The target was a type III pantothenate kinase from Actinomycetota, an enzyme that catalyses the first step of coenzyme A synthesis. Its site consisted of an alanine-rich helix face and the neighbouring loops and strand.

Target sequence, which may cover only one domain: MLLAVDVGNSQTVLATFDGDRRVGCWRVTTHARATSDELLMLWRGLLRDTVVTGVAACSTVPALLPALRRLLDSLAVPVTLIGPGVRTGVPLHVDNPREVGADRVVTALAAHELFGKKPDGGGRPVVVVDFGTSTNVDAVGPEGQFLGGALAPGLEVSLEALANRAAQLRSVELTVPTHAIGKNTVAALQSGVVLGFAGLVDGLVARIAAELVAQFGEPPVVVATGGLHPLVVDSCRSISEREPDLTVHGLRLAFERHQASGGGTASTRP

Starting 70-residue minibinder: MKKDKKIELNGKEYTLDDFEEYIEIAKYAKKIGKNGKKENFIKFLRWLIKNFEKELTDEQVDEVVEAIIS

A model of the two together, with the target as the first chain:
């Protein structure tokens, strides 16, 4: 099976694929100081008897790259580690393509493959709303181009900021308030976090969709991905599709493209 | 007057004011776009209403769009 690994700042997602079919999927906390031995122990515990025949990985955590590379080198299978300058086949229509995170690039690849194709052929734009450490609202063109996007604070970062500035807000249960005007501190927090965050997403999506229609004459499919908090995602009116593991699908597609080009062993050892 | 025109959807009465934000967003896209065709404006307006008013059926969305453009 192919193993896809997305090392994020907060969470690491592992998925196994049999062809294009996702067989297993795991989410674990990212430990930025983990050694290669600790990563191996964790991966073996999750994968159990799964035979891994290749690995596709990306990381947004620089401190983990040495341990990750050491682990990947030890597996003696084809490895594609996606990073700056790695060819994915995704056109990057931005000012500085090397600054785009690998996770955003492979996510765009999957977004176009899974949602950017019309039933009669041709393509349509996709807007990807990624609920992670940051909130990313990225635009993908009708031919799979990464067009750029908007970056906002993630939900948990926002909650931590409020908790640090208000000592009595140590533990507030998130619920969808019945009224936007909160009559107490807890209700006001729930309104701002749940309804306000949904409004942020919907506002960005509407503006980006207008630009996509202006440029391509075609409105997008809007896909939510990442750590999908049901209360917030359900409050976002603009989201039409959900695929929580879009990035690992993108890693699989990038691996397949590199294998087709004969580059599967290039990312292991010189 | 278009503001006084009423449409009943799911037992609730609407006027064109209830959809004005979508109309303004669709007009903005037309203003900035190289593809300012009426067809694209209608397509985007329909998309806005369908996605942001998820309780409406496709037929109800079409009814609203027709009322706006007529």
């Amino acid at each position: 099976m192919l193993l896809a690994v997305d090392v994020g700042n907060s969470q690491t997602v592992l998925a196994t694929f049999d062809g294009d079919r996702r067989v297993g999927c795991w989410r674990v906390t990212t430990h930025a100081r983990a050694t290669s031995d600790e990563l191996l122990m964790l991966w073996r515990g999750l994968l159990r008897d799964t035979v891994v025949t290749g690995v596709a990985a990306c990381s947004t955590v620089p401190a983990l790259l040495p341990a990750l590379r050491r682990l990947l080198d030890s597996l003696a299978v084809p490895v594609t580690l996606i990073g700056p300058g790695v060819r994915t086949g995704v056109p990057l229509h931005v000012d500085n393509p090397r600054e785009v995170g690998a996770d955003r690039v492979v996510t765009a690849l999957a977004a176009h493959e899974l949602f950017g194709k019309k039933p009669d052929g041709g393509g349509r734009p996709v807007v990807v709303v990624d609920f992670g450490t940051s909130t990313n609202v990225d635009a993908v063109g009708p031919e799979g181009q990464f067009l750029g996007g908007a970056l906002a604070p993630g939900l948990e970062v926002s909650l931590e900021a409020l908790a640090n500035r208000a000592a009595q807000l140590r533990s507030v249960e998130l619920t969808v308030p019945t009224h936007a005007i909160g009559k107490n501190t807890v209700a006001a927090l729930q309104s701002g976090v749940v309804l306000g965050f949904a409004g942020l997403v919907d506002g960005l999506v509407a503006r980006i969709a207008a630009e996509l229609v202006a440029q391509f004459g075609e409105p997008p499919v809007v896909v939510a991905t990442g750590g999908l908090h049901p209360l917030v995602v359900d409050s976002c009116r603009s989201i039409s599709e959900r695929e929580p593991d879009l990035t690992v699908h993108g890693l699989r597609l990038a691996f397949e493209r590199h294998q087709a080009s004969g580059g599967g062993t290039a990312s292991t050892r010189p | 007057m278009k503001k006084d025109k009423k449409i009943e959807l799911n037992g609730k009465e609407y006027t064109l004011d209830d959809f004005e934000e979508y109309i303004e967003i669709a007009k903005y896209a037309k203003k900035i776009g190289k593809n300012g065709k009426k067809e694209n404006f209608i397509k985007f307006l329909r998309w806005l209403i369908k996605n942001f008013e998820k309780e409406l059926t496709d037929e109800q969305v079409d009814e609203v769009v027709e009322a706006i453009i007529s």

All structures and binding effects here are computational predictions that would need confirming in the lab. Residues numbered above 200 belong to the target, and all others to the binder.

At the start, the binder's first helix lay against Ala210, Glu211 and Ala214. Its second helix ran across Ala209, Val213 and the loop from Gly217 to Pro220, then reached Arg237 along with the following binder loop. Each variant was built on the current lead, initially the starting design, and compared with it.

The first variant combined Phe44Lys and Glu53Ala. Phe44, in the second helix, covered Ala209, Ala210 and Val213, while Glu53, in the following loop, only grazed Arg237. The modelled interaction got much weaker, and the binder could not be placed reliably. Putting a charge against a nonpolar patch was the likelier problem, though the substitutions were not separated.

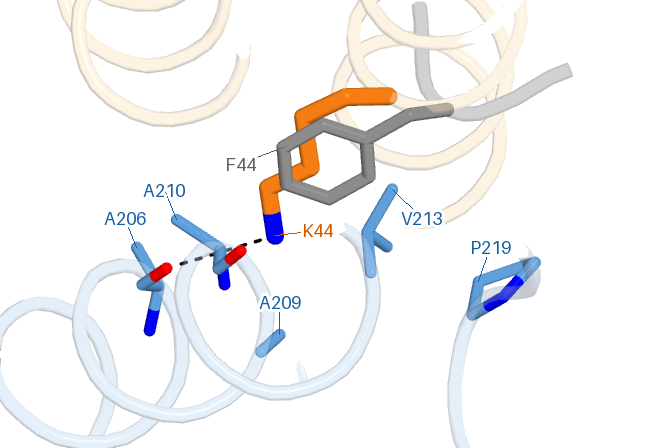
Phe44Lys near Ala209, Ala210 and Val213, with the old side chain gray, the new one orange and target residues blue. Here and below, any dashes link polar atoms that lie close in one sampled model; only those that persist from model to model count as bonds in the text.

Next came Asn40His and Phe52Glu, both in the second helix. Asn40 touched Gly217, and Phe52 lay against Asp202, Arg237 and Ser238. This variant was predicted to bind more weakly. His40 hydrogen-bonded to the Val213 backbone and Glu52 formed a salt bridge with Arg237, but position 52 lost Asp202 and Ser238. The new polar bonds apparently did not make up for the ring's broad coverage.

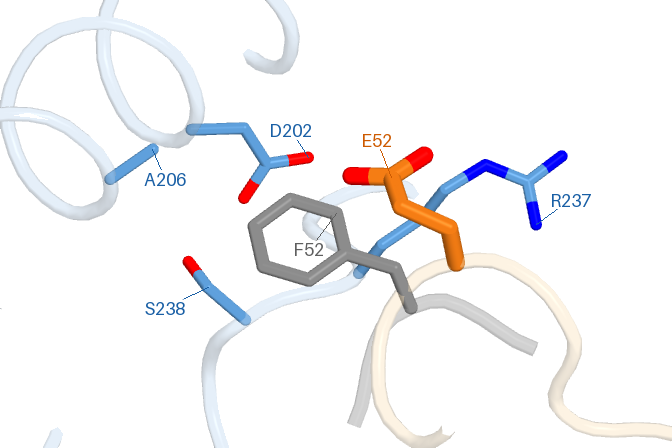
Phe52Glu with Asp202, Ala206, Arg237 and Ser238.

Phe52His and Glu53His replaced the same ring and its neighbour at the edge of Arg237. The pair was expected to reduce affinity. His52 kept the backbone hydrogen bond to Arg237 but no longer reached Asp202 or Ser238, His53 made no lasting contact, and Lys43 lost its salt bridge to Glu218. A smaller, more polar ring seemed a poor stand-in for phenylalanine.

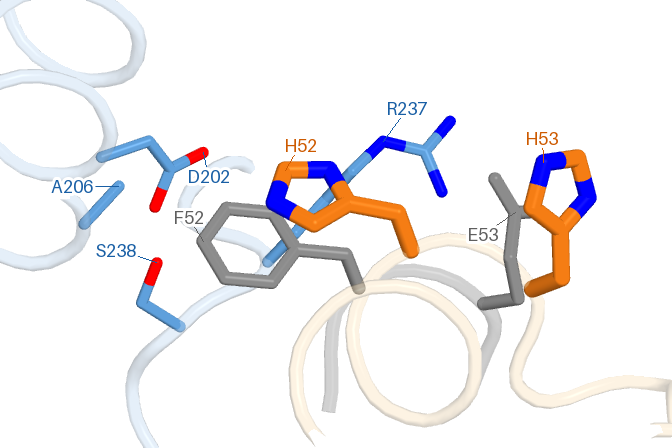
Phe52His and Glu53His beside Asp202, Arg237 and Ser238.

Ile32Lys changed a first-helix residue resting on Glu211 and Ala214, and Ser70Lys changed the C-terminal residue, which had no regular contact. The modelled interaction got weaker, with no dependable binding geometry. Although lysine might in principle pair with Glu211, isoleucine's branched hydrocarbon probably suited Ala214 better.

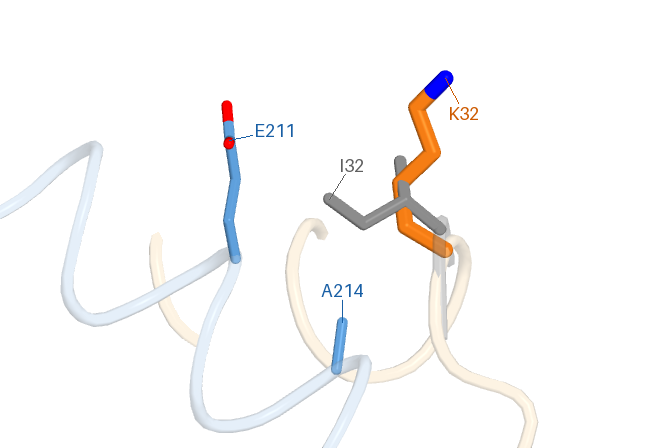
Ile32Lys next to Glu211 and Ala214.

Trp47Leu was tried with Glu55Ser. Trp47, in the second helix, contacted Ala209, Pro219, Pro220 and Val222 and hydrogen-bonded to the Pro220 backbone. Glu55, in the loop, formed a salt bridge with Arg237. Predicted binding was far weaker, and the binder's position became uncertain. Leucine has neither the indole's broad face nor its NH donor, although losing the salt bridge may also have mattered.

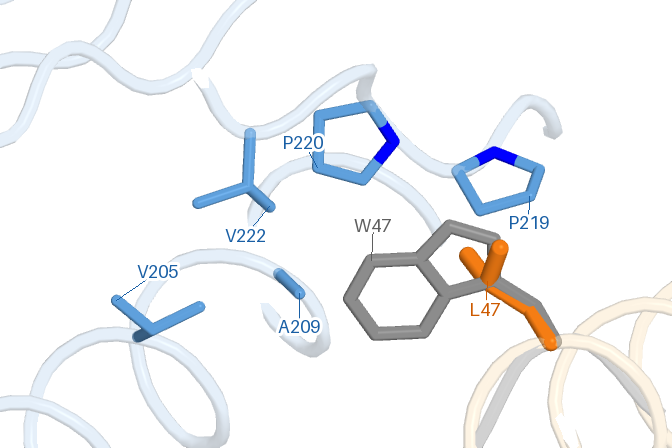
Trp47Leu, laid onto the earlier design's pose, with Ala209, Pro219, Pro220 and Val222.

Another variant joined Asn35Asp, in a loop with no persistent target contact, to Phe44His, over Ala209, Ala210 and Val213. These substitutions were expected to reduce affinity sharply, and no convincing complex emerged. Histidine kept a ring at position 44, but its polar nitrogens probably found no partners on that hydrocarbon surface.

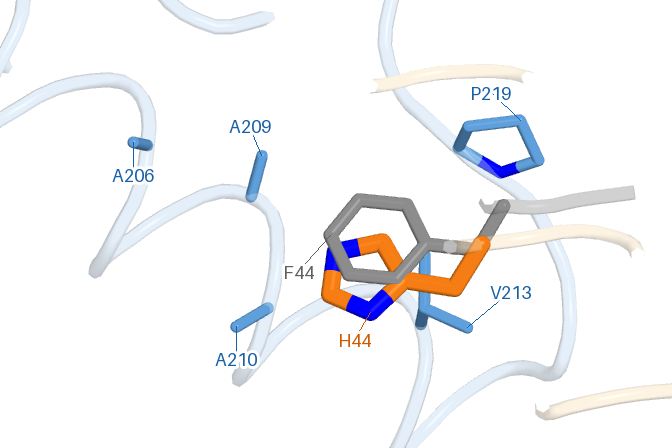
Phe44His facing Ala209, Ala210 and Val213.

Trp47Met and Glu53Trp replaced the indole beside Pro219 and Pro220 and the glutamate that brushed Arg237. The modelled interaction weakened greatly, leaving the binding mode unresolved. Glu55 was intact this time, which strengthened the suspicion that Trp47 itself mattered. Methionine is hydrophobic but cannot donate the hydrogen bond to Pro220.

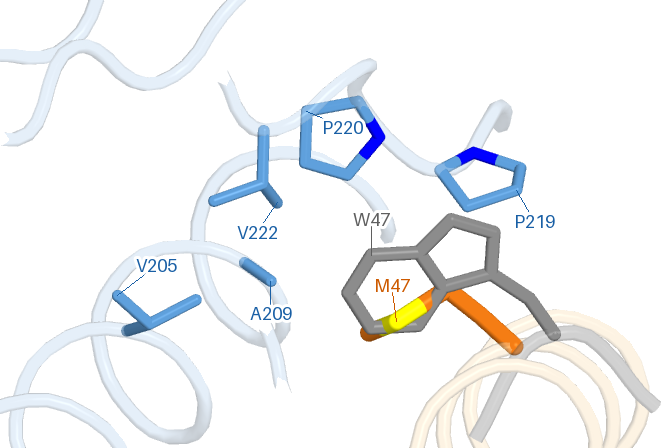
Trp47Met among Val205, Ala209, Pro219, Pro220 and Val222.

Lys43Val and Asn51Asp both fell in the second helix. Lys43 paired with Glu218 and leaned on Pro219, while Asn51 skimmed Arg237, Ser238 and Ser240. The variant was predicted to bind much more weakly and had no trustworthy placement. Valine lacks lysine's reach and charge, and both new residues are relatively poor helix formers, so either could have contributed.

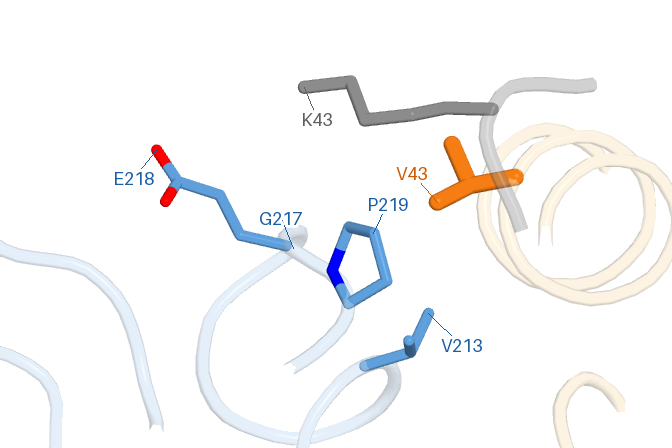
Lys43Val near Gly217, Glu218 and Pro219.

Tyr28Phe removed the hydroxyl from a first-helix residue lightly touching Ala210, and Phe44Leu swapped the ring over Ala209, Ala210 and Val213 for an aliphatic group. Expected affinity stayed about the same, so the lead was retained. Leu44 covered the same residues, and Phe28 remained peripheral. Position 44 appeared to need nonpolar character rather than aromaticity.

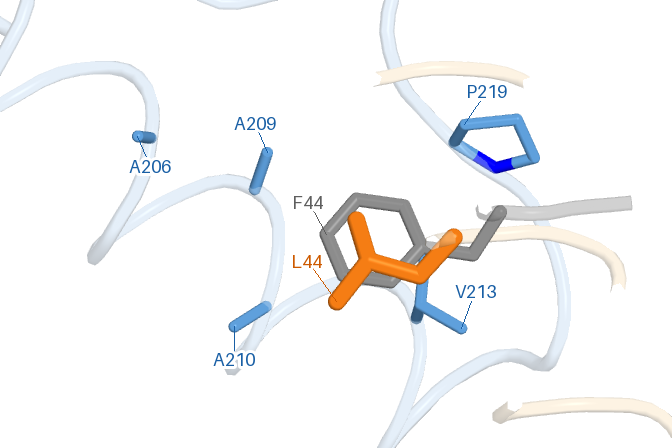
Phe44Leu against Ala209, Ala210 and Val213.

Asn35Met altered the loop position that stayed clear of the target, while Lys43Asn shortened the side chain touching Glu218 and Pro219. The modelled interaction got weaker. Neither new residue held a target contact, although Phe52 picked up Ala206. Asparagine was probably too short to reach the target loop from position 43.

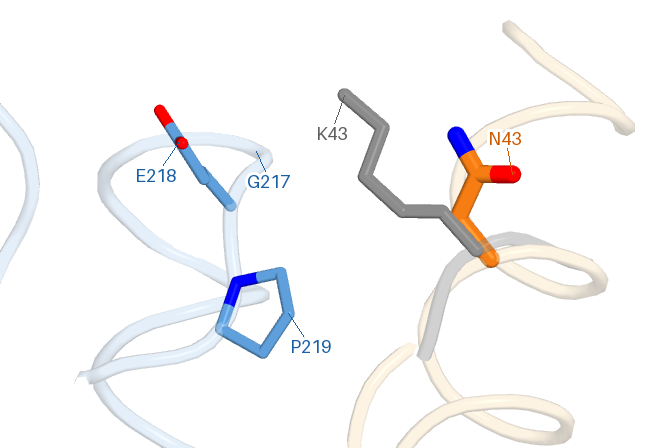
Lys43Asn with Gly217, Glu218 and Pro219.

Ala29Tyr enlarged a first-helix residue sitting on Ala210, and Phe44Leu again replaced the ring over the nonpolar patch. Predicted binding was essentially unchanged, and the lead stayed. Tyr29 reached Val213 and Ala214, while Leu44 kept Ala210 and Val213. Tyr22 also hydrogen-bonded to Arg237, Ile25 met Ala206 and Tyr28 settled onto Ala210, yet these additions brought no net benefit.

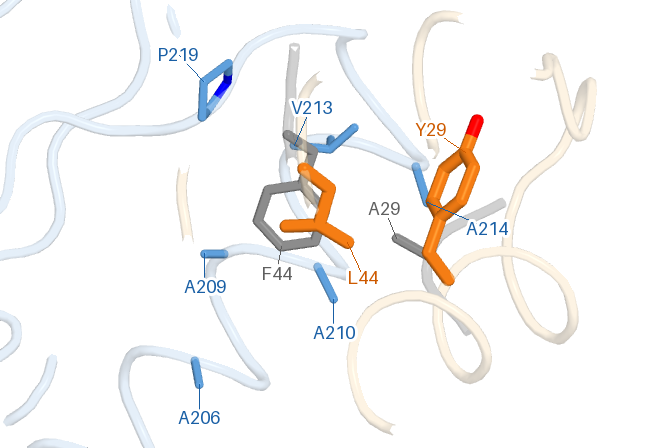
Ala29Tyr and Phe44Leu around Ala209, Ala210, Val213 and Ala214.

Phe44Ala cut the same ring back to a methyl group, and Leu48Gly removed a side chain one helical turn away that had no steady hold on the target. This variant was predicted to bind more tightly and became the current lead. Ala44 only grazed Val213, and Gly48 stayed off the target. Tyr22, Ile25 and Tyr28 engaged Arg237, Ala206 and Ala210 respectively, while Lys43 lost Glu218 and Pro219, and Trp47 lost Val222. Less bulk may have let the helices seat differently. However, the same gains had appeared in the previous variant, so contacts alone did not explain the result.

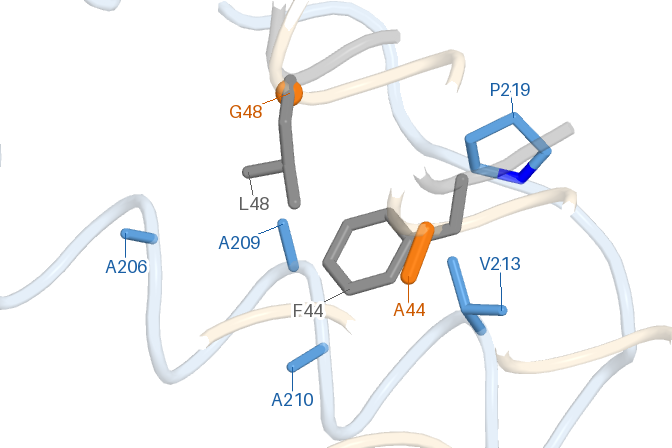
Phe44Ala and Leu48Gly near Ala206, Ala209, Ala210 and Val213.

On that background came Ile25Asn and Asn51Thr. Ile25, in the first helix, rested on Ala206, and Asn51 now lay against Ser238 and hydrogen-bonded to its backbone. The modelled interaction got stronger, and both substitutions were carried forward. Asn25 hydrogen-bonded to the Ala206 backbone, while Thr51 kept the Ser238 contact without the bond. Phe52 gained Ala206 and Lys43 regained Glu218, though Glu53 lost a salt bridge it had made with Arg237. The new backbone bond plausibly helped anchor the first helix, but neither substitution was tested alone.

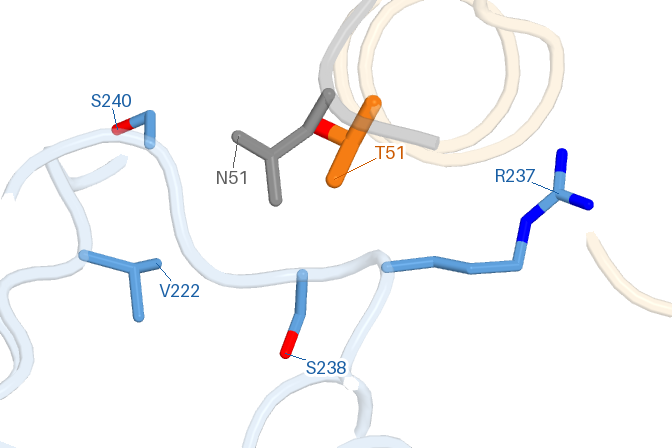
Asn51Thr beside Arg237, Ser238 and Ser240.

Ala29Ser and Ile32Arg changed the first-helix residues lying on Ala210 and on Glu211 and Ala214, respectively. A large reduction in affinity was expected. Ser29 moved toward Val213 and Ala214, and Arg32 scarcely reached Ala214. Tyr28 lost Ala210 and Glu211, including a hydrogen bond it had been making to the glutamate. Polar replacements apparently unseated this helix, consistent with the earlier lysine at position 32.

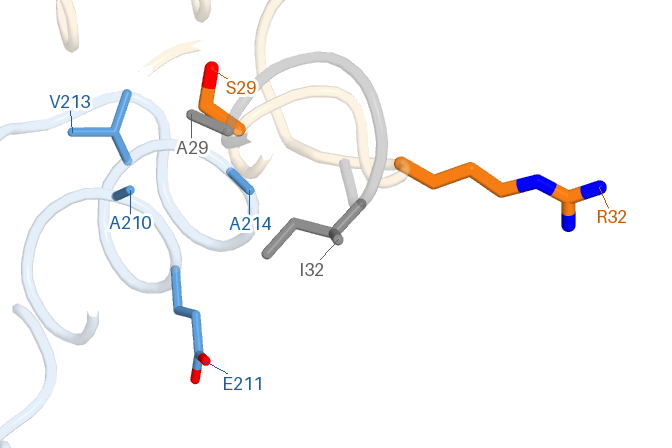
Ala29Ser and Ile32Arg opposite Ala210, Glu211, Val213 and Ala214.

Phe52Ile was paired with Glu53Gln. Phe52 now spanned Asp202, Ala206, Arg237 and Ser238, while Glu53 made only slight contact with Arg237. The variant was predicted to bind far more weakly. Ile52 retained Arg237 and Ser238 but lost Asp202 and Ala206, and Gln53 stayed marginal. Hydrophobicity alone seemed insufficient, since the phenyl ring's reach was what linked the target's helix and loop.

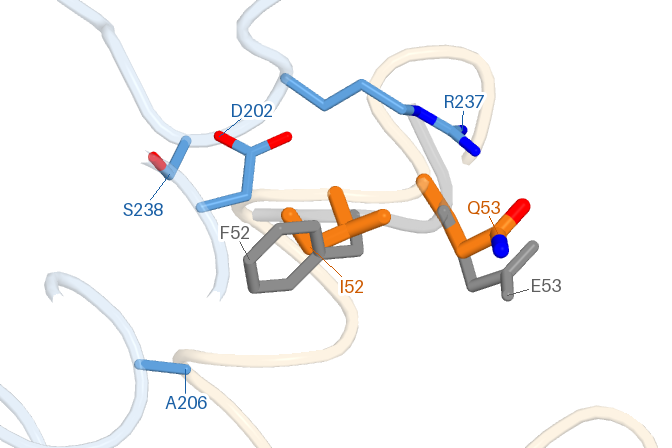
Phe52Ile and Glu53Gln with Asp202, Ala206, Arg237 and Ser238.

Ala29Phe put a ring where a methyl group met Ala210, and Asn40Ala trimmed a side chain now touching Val213. The modelled interaction became much weaker, with no reliable docking arrangement. Crowding at position 29 was possible, but tyrosine had been tolerated there in the earlier background, so the changed surroundings or the loss of Asn40 may have been responsible.

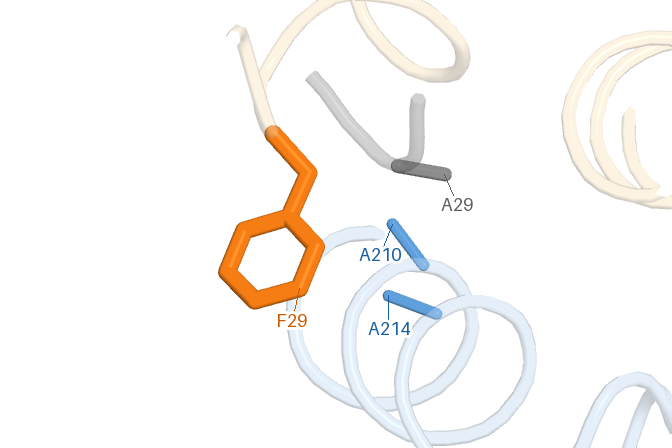
Ala29Phe, laid onto the earlier design's pose, near Ala210 and Ala214.

Gly33Ser added a side chain in the loop after the first helix, where glycine just brushed Ala214, and Lys38Leu changed a second-helix residue with no sustained target contact. Together they were expected to enhance affinity, and both were kept. Ser33 nestled against Ala214, while Leu38 stayed off the target. Tyr28 gained Arg207 and Asn40 hydrogen-bonded to the Val213 backbone, although Lys43 lost its salt bridge again. Serine may have filled a small gap, and leucine may have steadied the helix.

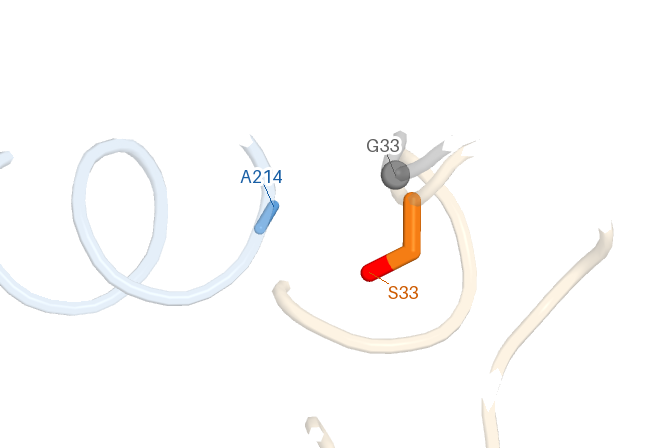
Gly33Ser next to Ala214.

That variant was the best overall, carrying Ile25Asn, Gly33Ser, Lys38Leu, Phe44Ala, Leu48Gly and Asn51Thr. It was predicted to bind far more tightly than the starting design, with a confidently modelled interface.

Final sequence: MKKDKKIELNGKEYTLDDFEEYIENAKYAKKISKNGKLENFIKALRWGIKTFEKELTDEQVDEVVEAIIS

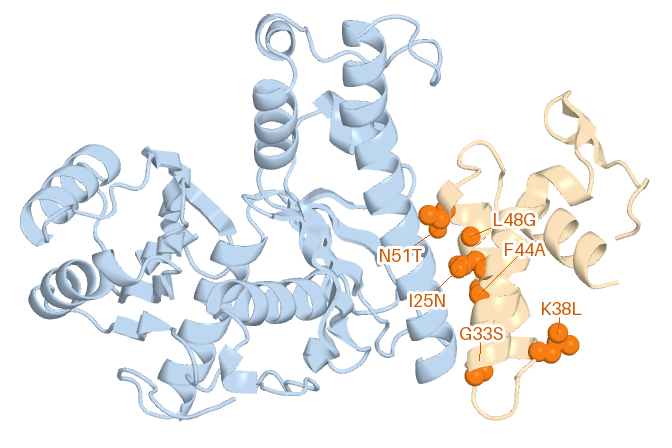
The final complex, with the target pale blue, the binder pale orange and side chains that differ from the start as orange spheres.

For this target, the predictions favored a close fit along the alanine-rich helix, flanked by aromatic side chains. Trp47 covered Val205, Ala206, Ala209, Pro219 and Pro220, while Phe52 bridged Asp202 and Ala206 to Arg237 and Ser238. Every variant replacing either was predicted to bind more weakly, though each also carried another substitution. On the first helix, the preferred set was Tyr28 against Arg207, Ala210 and Glu211, compact Ala29 on Ala210, and hydrophobic Ile32 on Glu211 and Ala214, with small Ser33 just beyond. Position 44 suited a nonpolar residue, most favorably alanine together with Gly48.

The favored polar contacts mostly went to the target's backbone: Asn25 to Ala206, Asn40 to Val213, a long Lys43 to Gly217, Trp47 to Pro220, and Phe52 and Lys54 to Arg237. Salt bridges appeared less important, as the one to Glu218 was dispensable. The predictions argued against positive charge at position 32, charged or polar groups at 44, shorter side chains at 43, and giving up the rings at 47 and 52.